Our target is the bacterial spore protein SP21.

Target sequence: MRYRRLTYTYTVTTSLPPWETFARPSVPPTHAWRPDADVFETREAYTVIVDLAGVTEDEVELLLYPNALVVQGARRPPRQEADGVYHVAGIRYGPFRLEVGFASAVVAERVTAHLERGMLRIELPKVGGAR

Starting antibody Fv: VH: QVQLQQSDAELVKPGASVKISCKASGYQFFISLEHWVKQKPEQGLEWIGYIKINTGKTKYNEKFKGKATLTADKSSSTAYMQLNSLTSEDSAVYFCKMLFLPYWGQGTTLTVSS VL: DIVMTQSQKFMSTSLGNRVSVTCKASQNVDYYLAWFQQKPGQSPKTLIYSASFRASGVPDRFTGSGSGTDFTLTINNVQSEDLAEYFCQQTYSYPYTFGGGTKLEIK

The two are predicted to dock like this:
Amino acid sequence: MRYRRLTYTYTVTTSLPPWETFARPSVPPTHAWRPDADVFETREAYTVIVDLAGVTEDEVELLLYPNALVVQGARRPPRQEADGVYHVAGIRYGPFRLEVGFASAVVAERVTAHLERGMLRIELPKVGGAR
Amino acid sequence: QVQLQQSDAELVKPGASVKISCKASGYQFFISLEHWVKQKPEQGLEWIGYIKINTGKTKYNEKFKGKATLTADKSSSTAYMQLNSLTSEDSAVYFCKMLFLPYWGQGTTLTVSS
Amino acid sequence: DIVMTQSQKFMSTSLGNRVSVTCKASQNVDYYLAWFQQKPGQSPKTLIYSASFRASGVPDRFTGSGSGTDFTLTINNVQSEDLAEYFCQQTYSYPYTFGGGTKLEIK
Repeated sequence: MRYRRLTYTYTVTTSLPPWETFARPSVPPTHAWRPDADVFETREAYTVIVDLAGVTEDEVELLLYPNALVVQGARRPPRQEADGVYHVAGIRYGPFRLEVGFASAVVAERVTAHLERGMLRIELPKVGGAR
Repeated sequence: QVQLQQSDAELVKPGASVKISCKASGYQFFISLEHWVKQKPEQGLEWIGYIKINTGKTKYNEKFKGKATLTADKSSSTAYMQLNSLTSEDSAVYFCKMLFLPYWGQGTTLTVSS
Repeated sequence: DIVMTQSQKFMSTSLGNRVSVTCKASQNVDYYLAWFQQKPGQSPKTLIYSASFRASGVPDRFTGSGSGTDFTLTINNVQSEDLAEYFCQQTYSYPYTFGGGTKLEIK
């Protein structure tokens, strides 16, 4: 499975004041949202970079298959005062899931993952890659 | 498919220590937090803590600090829980599990008997 | 610690009925709530996570709802294999705490 780019556009209409047009639901959607991600490939390895801003290491789990990677977890919304109102609520919160397929098999015991400043970076050496 | 395989049931004497293992197996290994849970008959479930297999980072429920020690062997994708200074209150079934992925170990029964 | 309360320890129903298992948190946990099913002699099985997201392989007749402090697991069209104990767990803050469980019996 090759990388698929998913583009999301958020539009605010001007027929109403922006804050009156939008409200954040108190209940998250029932479907997992899909994080944006880049997949980079060399002869030796894949690098997957997942945008998980606001997600901590305790909130994400990885499952690695020979030719696929699953990234799953949840992003917590900020706590807000009960008497407040959102004027714009465009950030996706709640459960997320990303599946990435690879043409070449990877060496699981050499895979590394690091979450820093909201970016999950995963290095996946290929079977038969350089030593 | 992924499996979390735990070590066999243990019968031990008070004051001893025990080390319970949880090995991830299947088509691939995983990089995740392994959570540990205690279940006593009629008392339900208690969260003990977690360990991140790839770094050894741990978090404990304060109730279990000093009782439980979590370690990991990254090369074998195995997490371990050592329980120290055992008493009859430690007799329970212990599970390892993942948080977001739906995998639980089969449980390890610990019986502490004089 | 956040106390999770399942006020009904036992529930009884008939095949085909709808049942609702409730879980109340002592403070706000947003939607960080999981539901588990444990059949006699077995390890728990994840049914629902994040309050309403059904785990892979779980039948559509299981639905989770609620947020904040009040949560419900609804089982539609109860089947004989649904004989089990049902637990909630909050995953909002450490320590992650469980409800006391609700045993479902089928007449």

No experiment stands behind these structures or binding outcomes; all are computed predictions.

We begin with VH F30L+L33Y+K57W, numbering sequentially along each chain and marking antibody residues VH or VL; unmarked residues are the target's. VH Phe30 rests on Leu63, VH Leu33 on Asp58, and VH Lys57 grazes Glu57. Our model suggests that this variant hinders recognition. It yields no reliable pose, so we cannot assign a cause, and the starting design remains our baseline.

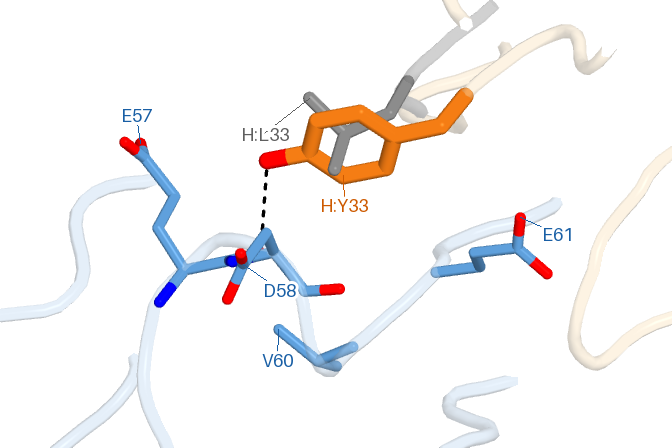
VH L33Y near Glu57, Asp58 and Glu61, with the old side chain gray, the new one orange and the target's residues blue. Dashes in these pictures mark polar contacts in a single prediction; a bond that most other predictions lack is treated as absent in the text.

Next is VH Q28S + VL Y31F. VH Gln28 contacts Pro66 and Ala108, while VL Tyr31 touches Pro28 and hydrogen-bonds to the Gly94 backbone. With these mutations, the antibody is predicted to bind about as tightly. VH Ser28 trades its packing for a backbone hydrogen bond with Leu64, and VL Phe31 keeps only Pro28. Gains and losses may cancel; the baseline stands.

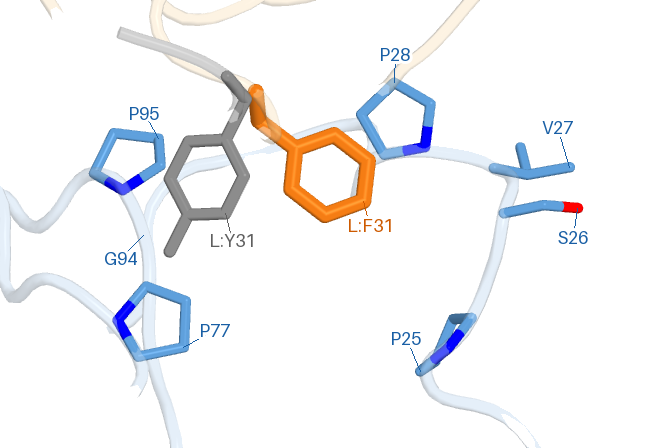
VL Y31F near Pro28, Gly94 and Pro95.

Now consider VH F30I+I31M in CDR-H1. VH Phe30 lies against Leu63, and VH Ile31 touches Leu62 and pairs with its backbone. Predicted affinity improves, giving us a new baseline. VH Ile30 joins the backbone pairing and nestles among Leu62, Leu64 and Val111, while VH Met31 extends to Glu57. Aliphatic side chains plausibly suit this hydrophobic patch, outweighing hydrogen bonds lost elsewhere to Asp58 and Arg75.

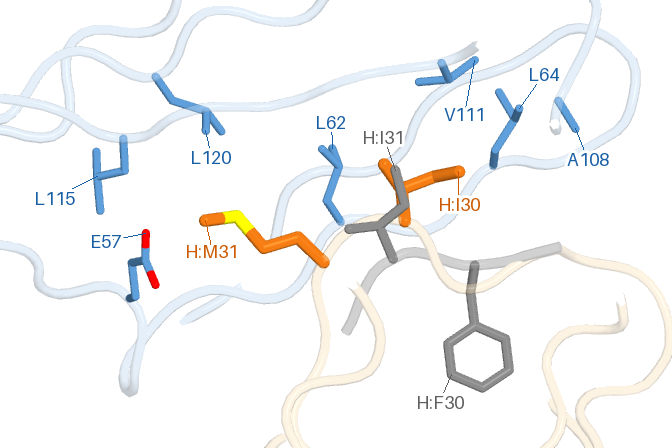
VH F30I+I31M with Glu57, Leu62, Leu64 and Val111.

VH I30H + VL S50L replaces that isoleucine, along with a serine that skims Arg76. The model suggests that recognition is essentially unaffected, so neither is kept. VH His30 retains only packing with Leu62, and the backbone pairing there is lost. VL Leu50 finds Pro95, however, and additional light-chain packing may compensate.

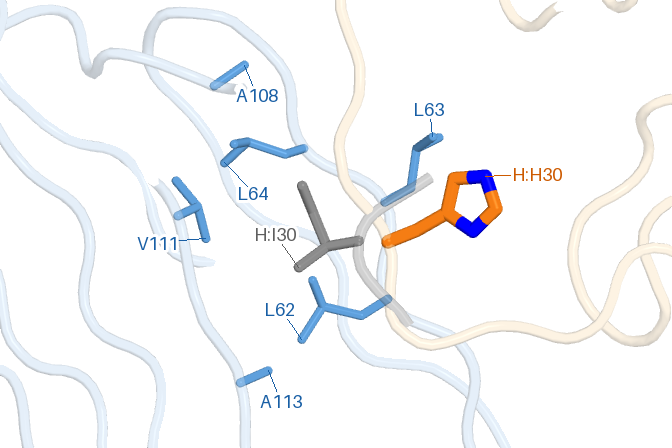
VH I30H near Leu62, Leu64 and Val111.

Take VH F100M + VL Y32K. VH Phe100, in CDR-H3, covers Glu59, Glu61, Gly73 and Ala74, and VL Tyr32 leans on Arg76. Binding is expected to be about as tight, and the baseline stays. VH Met100 preserves the backbone hydrogen bond to Glu61, which may matter more than the ring. VL Lys32 still contacts Arg76, despite their like charges.

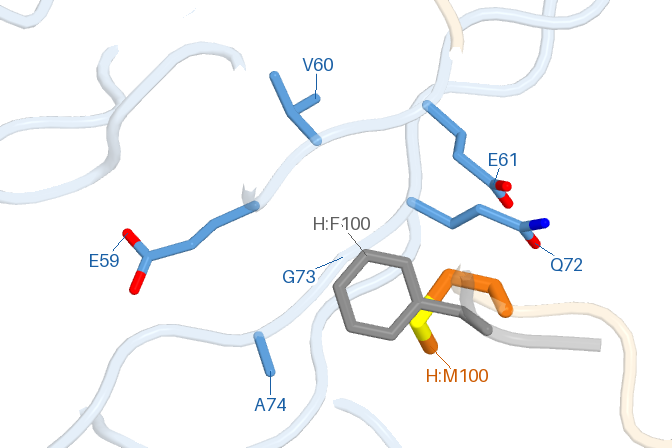
VH F100M with Glu61, Gln72 and Gly73.

We turn to VH Q28T + VL Y31F. In this baseline, VH Gln28 pairs with the Leu64 backbone and touches Ala108, while VL Tyr31 has no lasting contact. Computed affinity rises, and both mutations carry forward. VH Thr28 keeps the same contacts, VL Phe31 meets Pro28, and hydrogen bonds form elsewhere to Asp58 and Pro29. Threonine favors extended backbones and may steady the pairing, but the earlier serine variant had a different baseline and cannot isolate that effect.

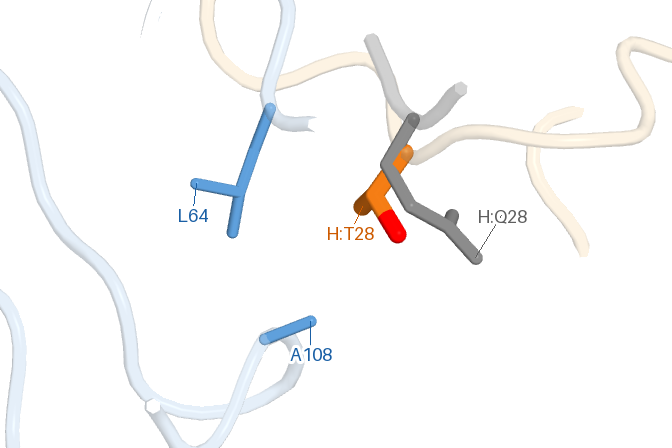
VH Q28T beside Leu64 and Ala108.

VL Y94W+Y96L changes CDR-L3 tyrosines that only brush Asp58 and Arg76, respectively. Our model suggests that this impairs recognition, so we set it aside. Neither replacement holds a contact, and VH Phe100 loses Ala74. Perhaps the tyrosines support neighboring loops; their own contacts explain little.

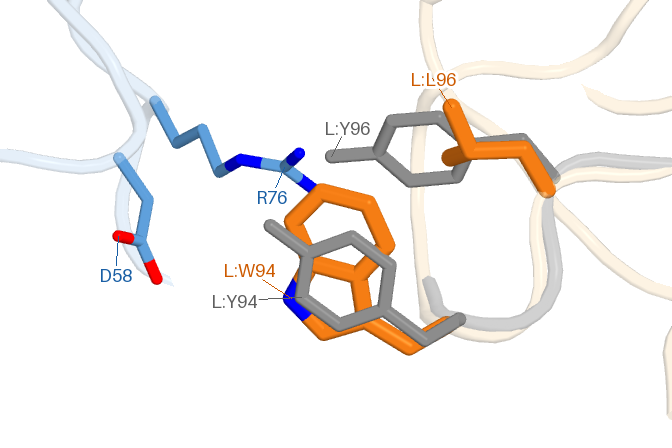
VL Y94W+Y96L near Asp58 and Arg76.

In VL S50Y+F53Y, the serine being replaced touches Pro95, and the phenylalanine spans Pro29 through Ala32 as well as Pro95. The antibody is predicted to bind much as before, and the baseline holds. VL Tyr50 adds Ala74, but VL Tyr53 keeps only His31 and Ala32, and CDR-H3 loses some contact with Glu61. The added bulk seems merely to redistribute contacts.

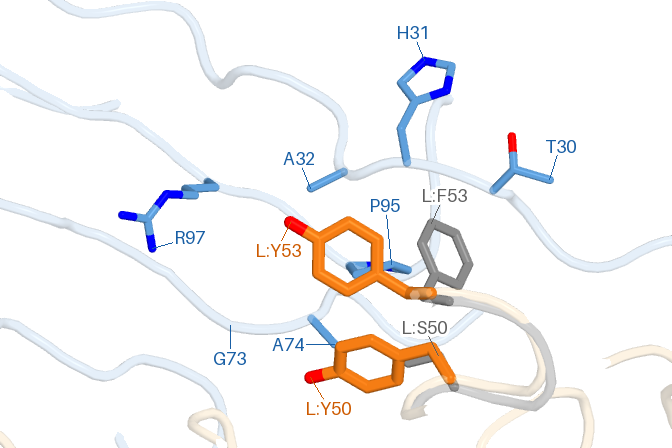
VL S50Y+F53Y with His31, Ala32, Ala74 and Pro95.

Next comes VH L101A + VL Y92D. VH Leu101 touches Leu63 and Gln72, and VL Tyr92 hydrogen-bonds to Arg79; their backbones bind Glu61 and Arg76, respectively. Predicted affinity increases, and this becomes the baseline. Both of those backbone bonds survive, although VH Ala101 gives up the packing. VL Asp92 forms salt bridges with Arg76 and Arg79, and VL Asp30 now pairs with Arg79 too. Charge complementarity is a likely reason, though neither mutation is tested alone.

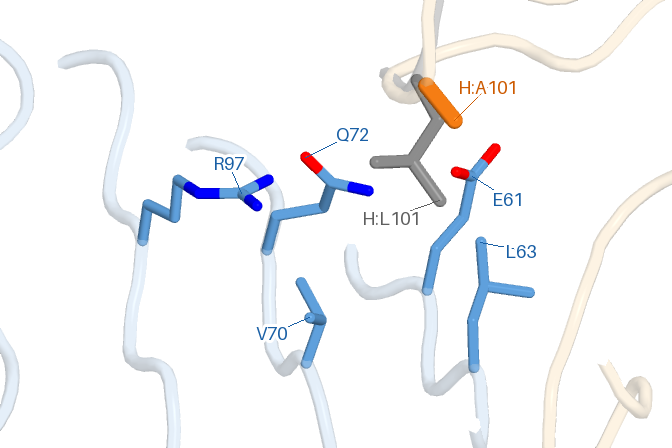
VH L101A near Glu61, Leu63 and Gln72.

Now try VH S32N + VL N28W. VH Ser32 lightly touches Glu61 and Leu63, and the VL Asn28 backbone bonds to Arg79. The model suggests poorer recognition, so we keep the baseline. VL Trp28 adds no contact. VH Asn32 hydrogen-bonds to the Leu62 backbone while VH Ile30 loses its own bond there, so the asparagine may compete with the existing pairing.

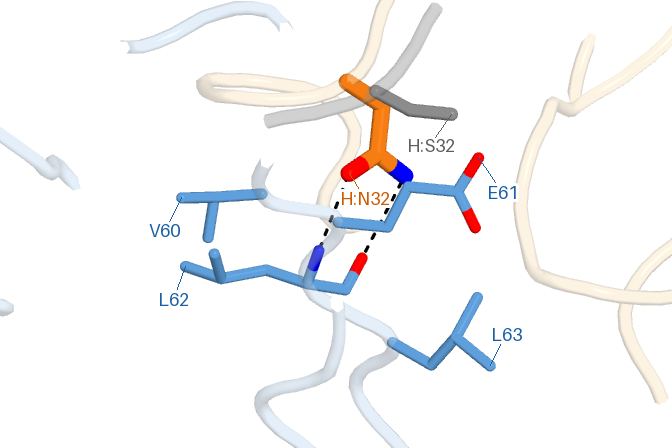
VH S32N near Glu61, Leu62 and Leu63.

VH I30Y + VL D92W puts aromatics in place of the isoleucine at the Leu62 patch and the aspartate bridging Arg76 and Arg79. Binding is expected to loosen, and neither is kept. VH Tyr30 shifts from Leu64 and Val111 toward Thr112 and Ala113, and VH Met31 loses its backbone pairing. VL Trp92 lies against Arg76, but the salt bridges to this arginine loop vanish, probably a costly exchange.

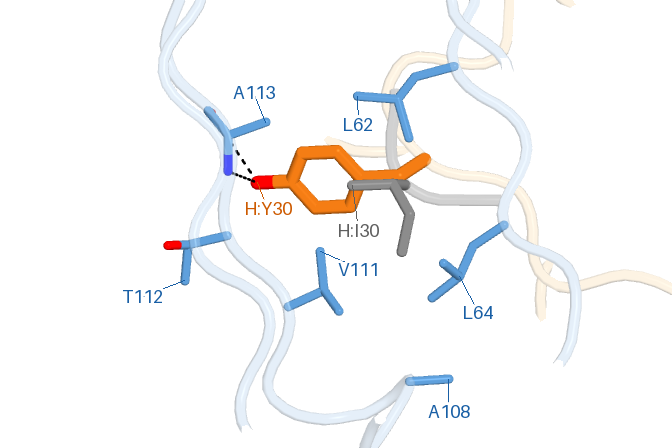
VH I30Y with Leu62, Thr112 and Ala113.

Consider VH L33Y + VL Y94H, where VH Leu33 touches Asp58 and VL Tyr94 has no stable partner. Computed affinity declines, leaving the baseline in place. VH Tyr33 hydrogen-bonds to Glu57 and Asp58, but VH Lys52 loses its Glu57 packing and Asp58 salt bridge. The ring may crowd this acidic loop, though VL His94, which makes no steady contact, could also be responsible.

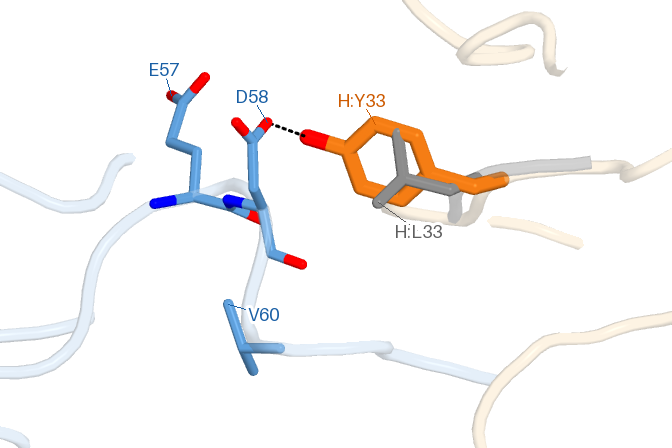
VH L33Y with Glu57 and Asp58.

Then we have VH L33S+L99R + VL Y32F. VH Leu33 contacts Asp58, the VH Leu99 backbone bonds to Glu61, and VL Tyr32 rests on Arg76. Our model suggests enhanced recognition, and all three enter the baseline. VH Ser33 only grazes Glu61, the other two keep their predecessors' contacts, and VH Lys52 loses its salt bridges. These contacts do not explain the gain, although VH Arg99 might offer longer-range attraction to the acidic surface.

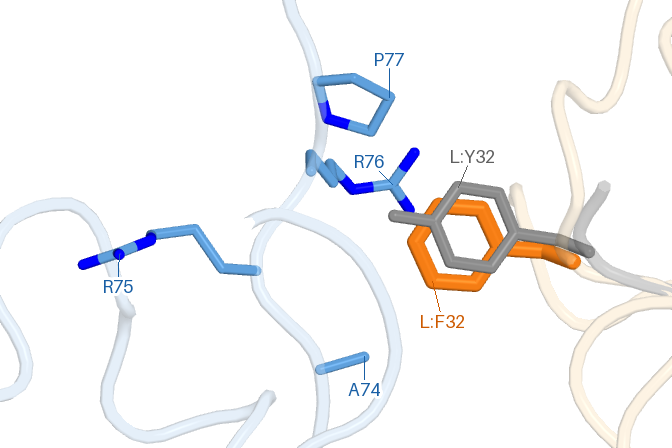
VL Y32F near Arg76 and Pro77.

On to VH Y27L + VL S50P+F53W. VH Tyr27 lies on Leu63 and Tyr65, VL Ser50 on Pro95, and VL Phe53 on Pro29, Thr30, His31 and Pro95. The antibody is predicted to bind about equally well, so the baseline stays. VH Leu27 and VL Pro50 preserve their contacts, while VL Trp53 settles on Ala32 and Pro95. These sites seem to accept varied nonpolar shapes.

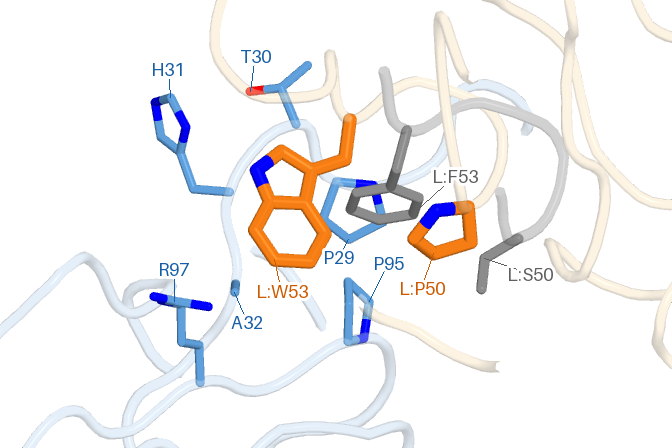
VL S50P+F53W with Ala32 and Pro95.

VH Y27R+Y103G replaces two tyrosines contacting Tyr65; the first also touches Leu63, and the second makes a hydrogen bond to Tyr65. Predicted affinity falls, and the variant is dropped. VH Arg27 bonds to Tyr65 but loses Leu63, VH Gly103 makes no lasting contact, and VH Val2 disengages. Dismantling the packing around Tyr65 is a plausible cause.

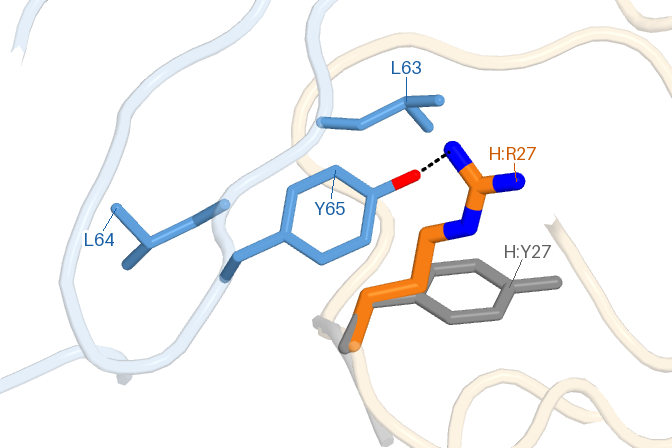
VH Y27R with Leu63 and Tyr65.

In VH Y50F+T55W + VL Y94F, the original tyrosines both skim Asp58, and VH Thr55 skims Glu57. The model suggests weaker recognition, so the baseline is retained. VH Trp55 lies against Glu57 and VH Lys52 regains its Asp58 salt bridge, but neither phenylalanine holds a contact. Removing hydroxyls beside a carboxylate may be unfavorable, although the old contacts were faint.

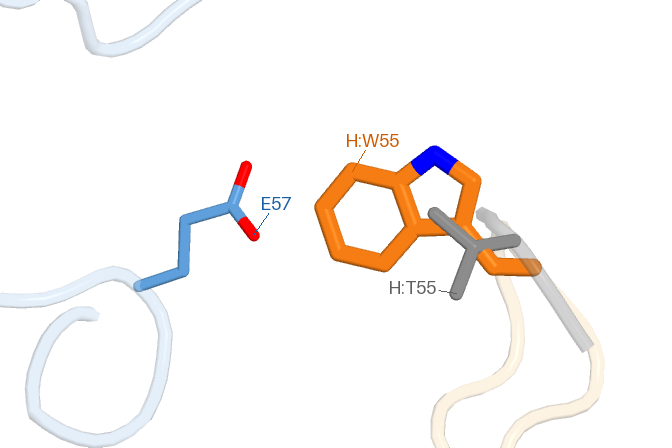
VH T55W beside Glu57.

The best design overall therefore carries VH Q28T+F30I+I31M+L33S+L99R+L101A and VL Y31F+Y32F+Y92D. It is predicted to bind far better than the starting antibody, with a confidently modelled interface.

Final sequences: VH: QVQLQQSDAELVKPGASVKISCKASGYTFIMSSEHWVKQKPEQGLEWIGYIKINTGKTKYNEKFKGKATLTADKSSSTAYMQLNSLTSEDSAVYFCKMRFAPYWGQGTTLTVSS VL: DIVMTQSQKFMSTSLGNRVSVTCKASQNVDFFLAWFQQKPGQSPKTLIYSASFRASGVPDRFTGSGSGTDFTLTINNVQSEDLAEYFCQQTDSYPYTFGGGTKLEIK

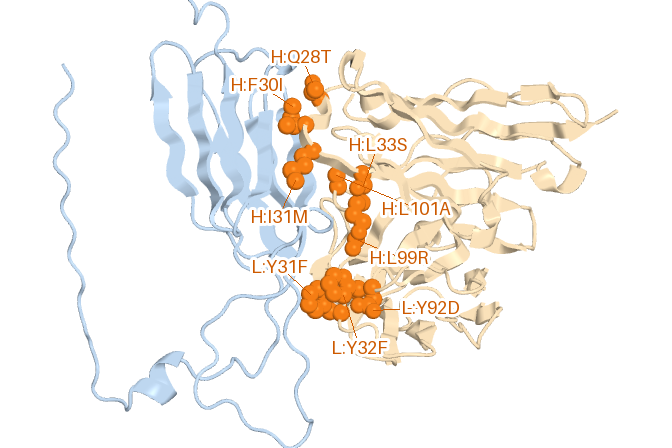
The final complex, with the target pale blue, the antibody pale orange and side chains that differ from the start shown as orange spheres.

So what does SP21 want? Along the strand from Glu61 to Leu64, the predictions favor backbone hydrogen bonds, supplied by VH 28, 30, 31 and 99 through 101. They favor threonine at VH 28, and isoleucine and methionine at VH 30 and 31 against the patch formed by Leu62, Leu64, Val111 and Leu120. VH 100 takes phenylalanine or methionine, and VH 101 can be small. Around Tyr65, they favor tyrosine at VH 103 and tyrosine or leucine at VH 27.

On the light chain, they favor aspartates at VL 30 and 92 facing the Arg76 and Arg79 loop, phenylalanines at VL 31 and 32, and an aromatic at VL 53 against Pro95.

They disfavor variants that put tyrosine at VH 30 or 33, asparagine at VH 32 or tryptophan at VL 92, strip the packing around Tyr65, or replace VL Tyr94. Because every variant combines mutations, these remain inferences. Preserving the backbone pairing and matching the arginine loop's charge look more promising than adding bulk.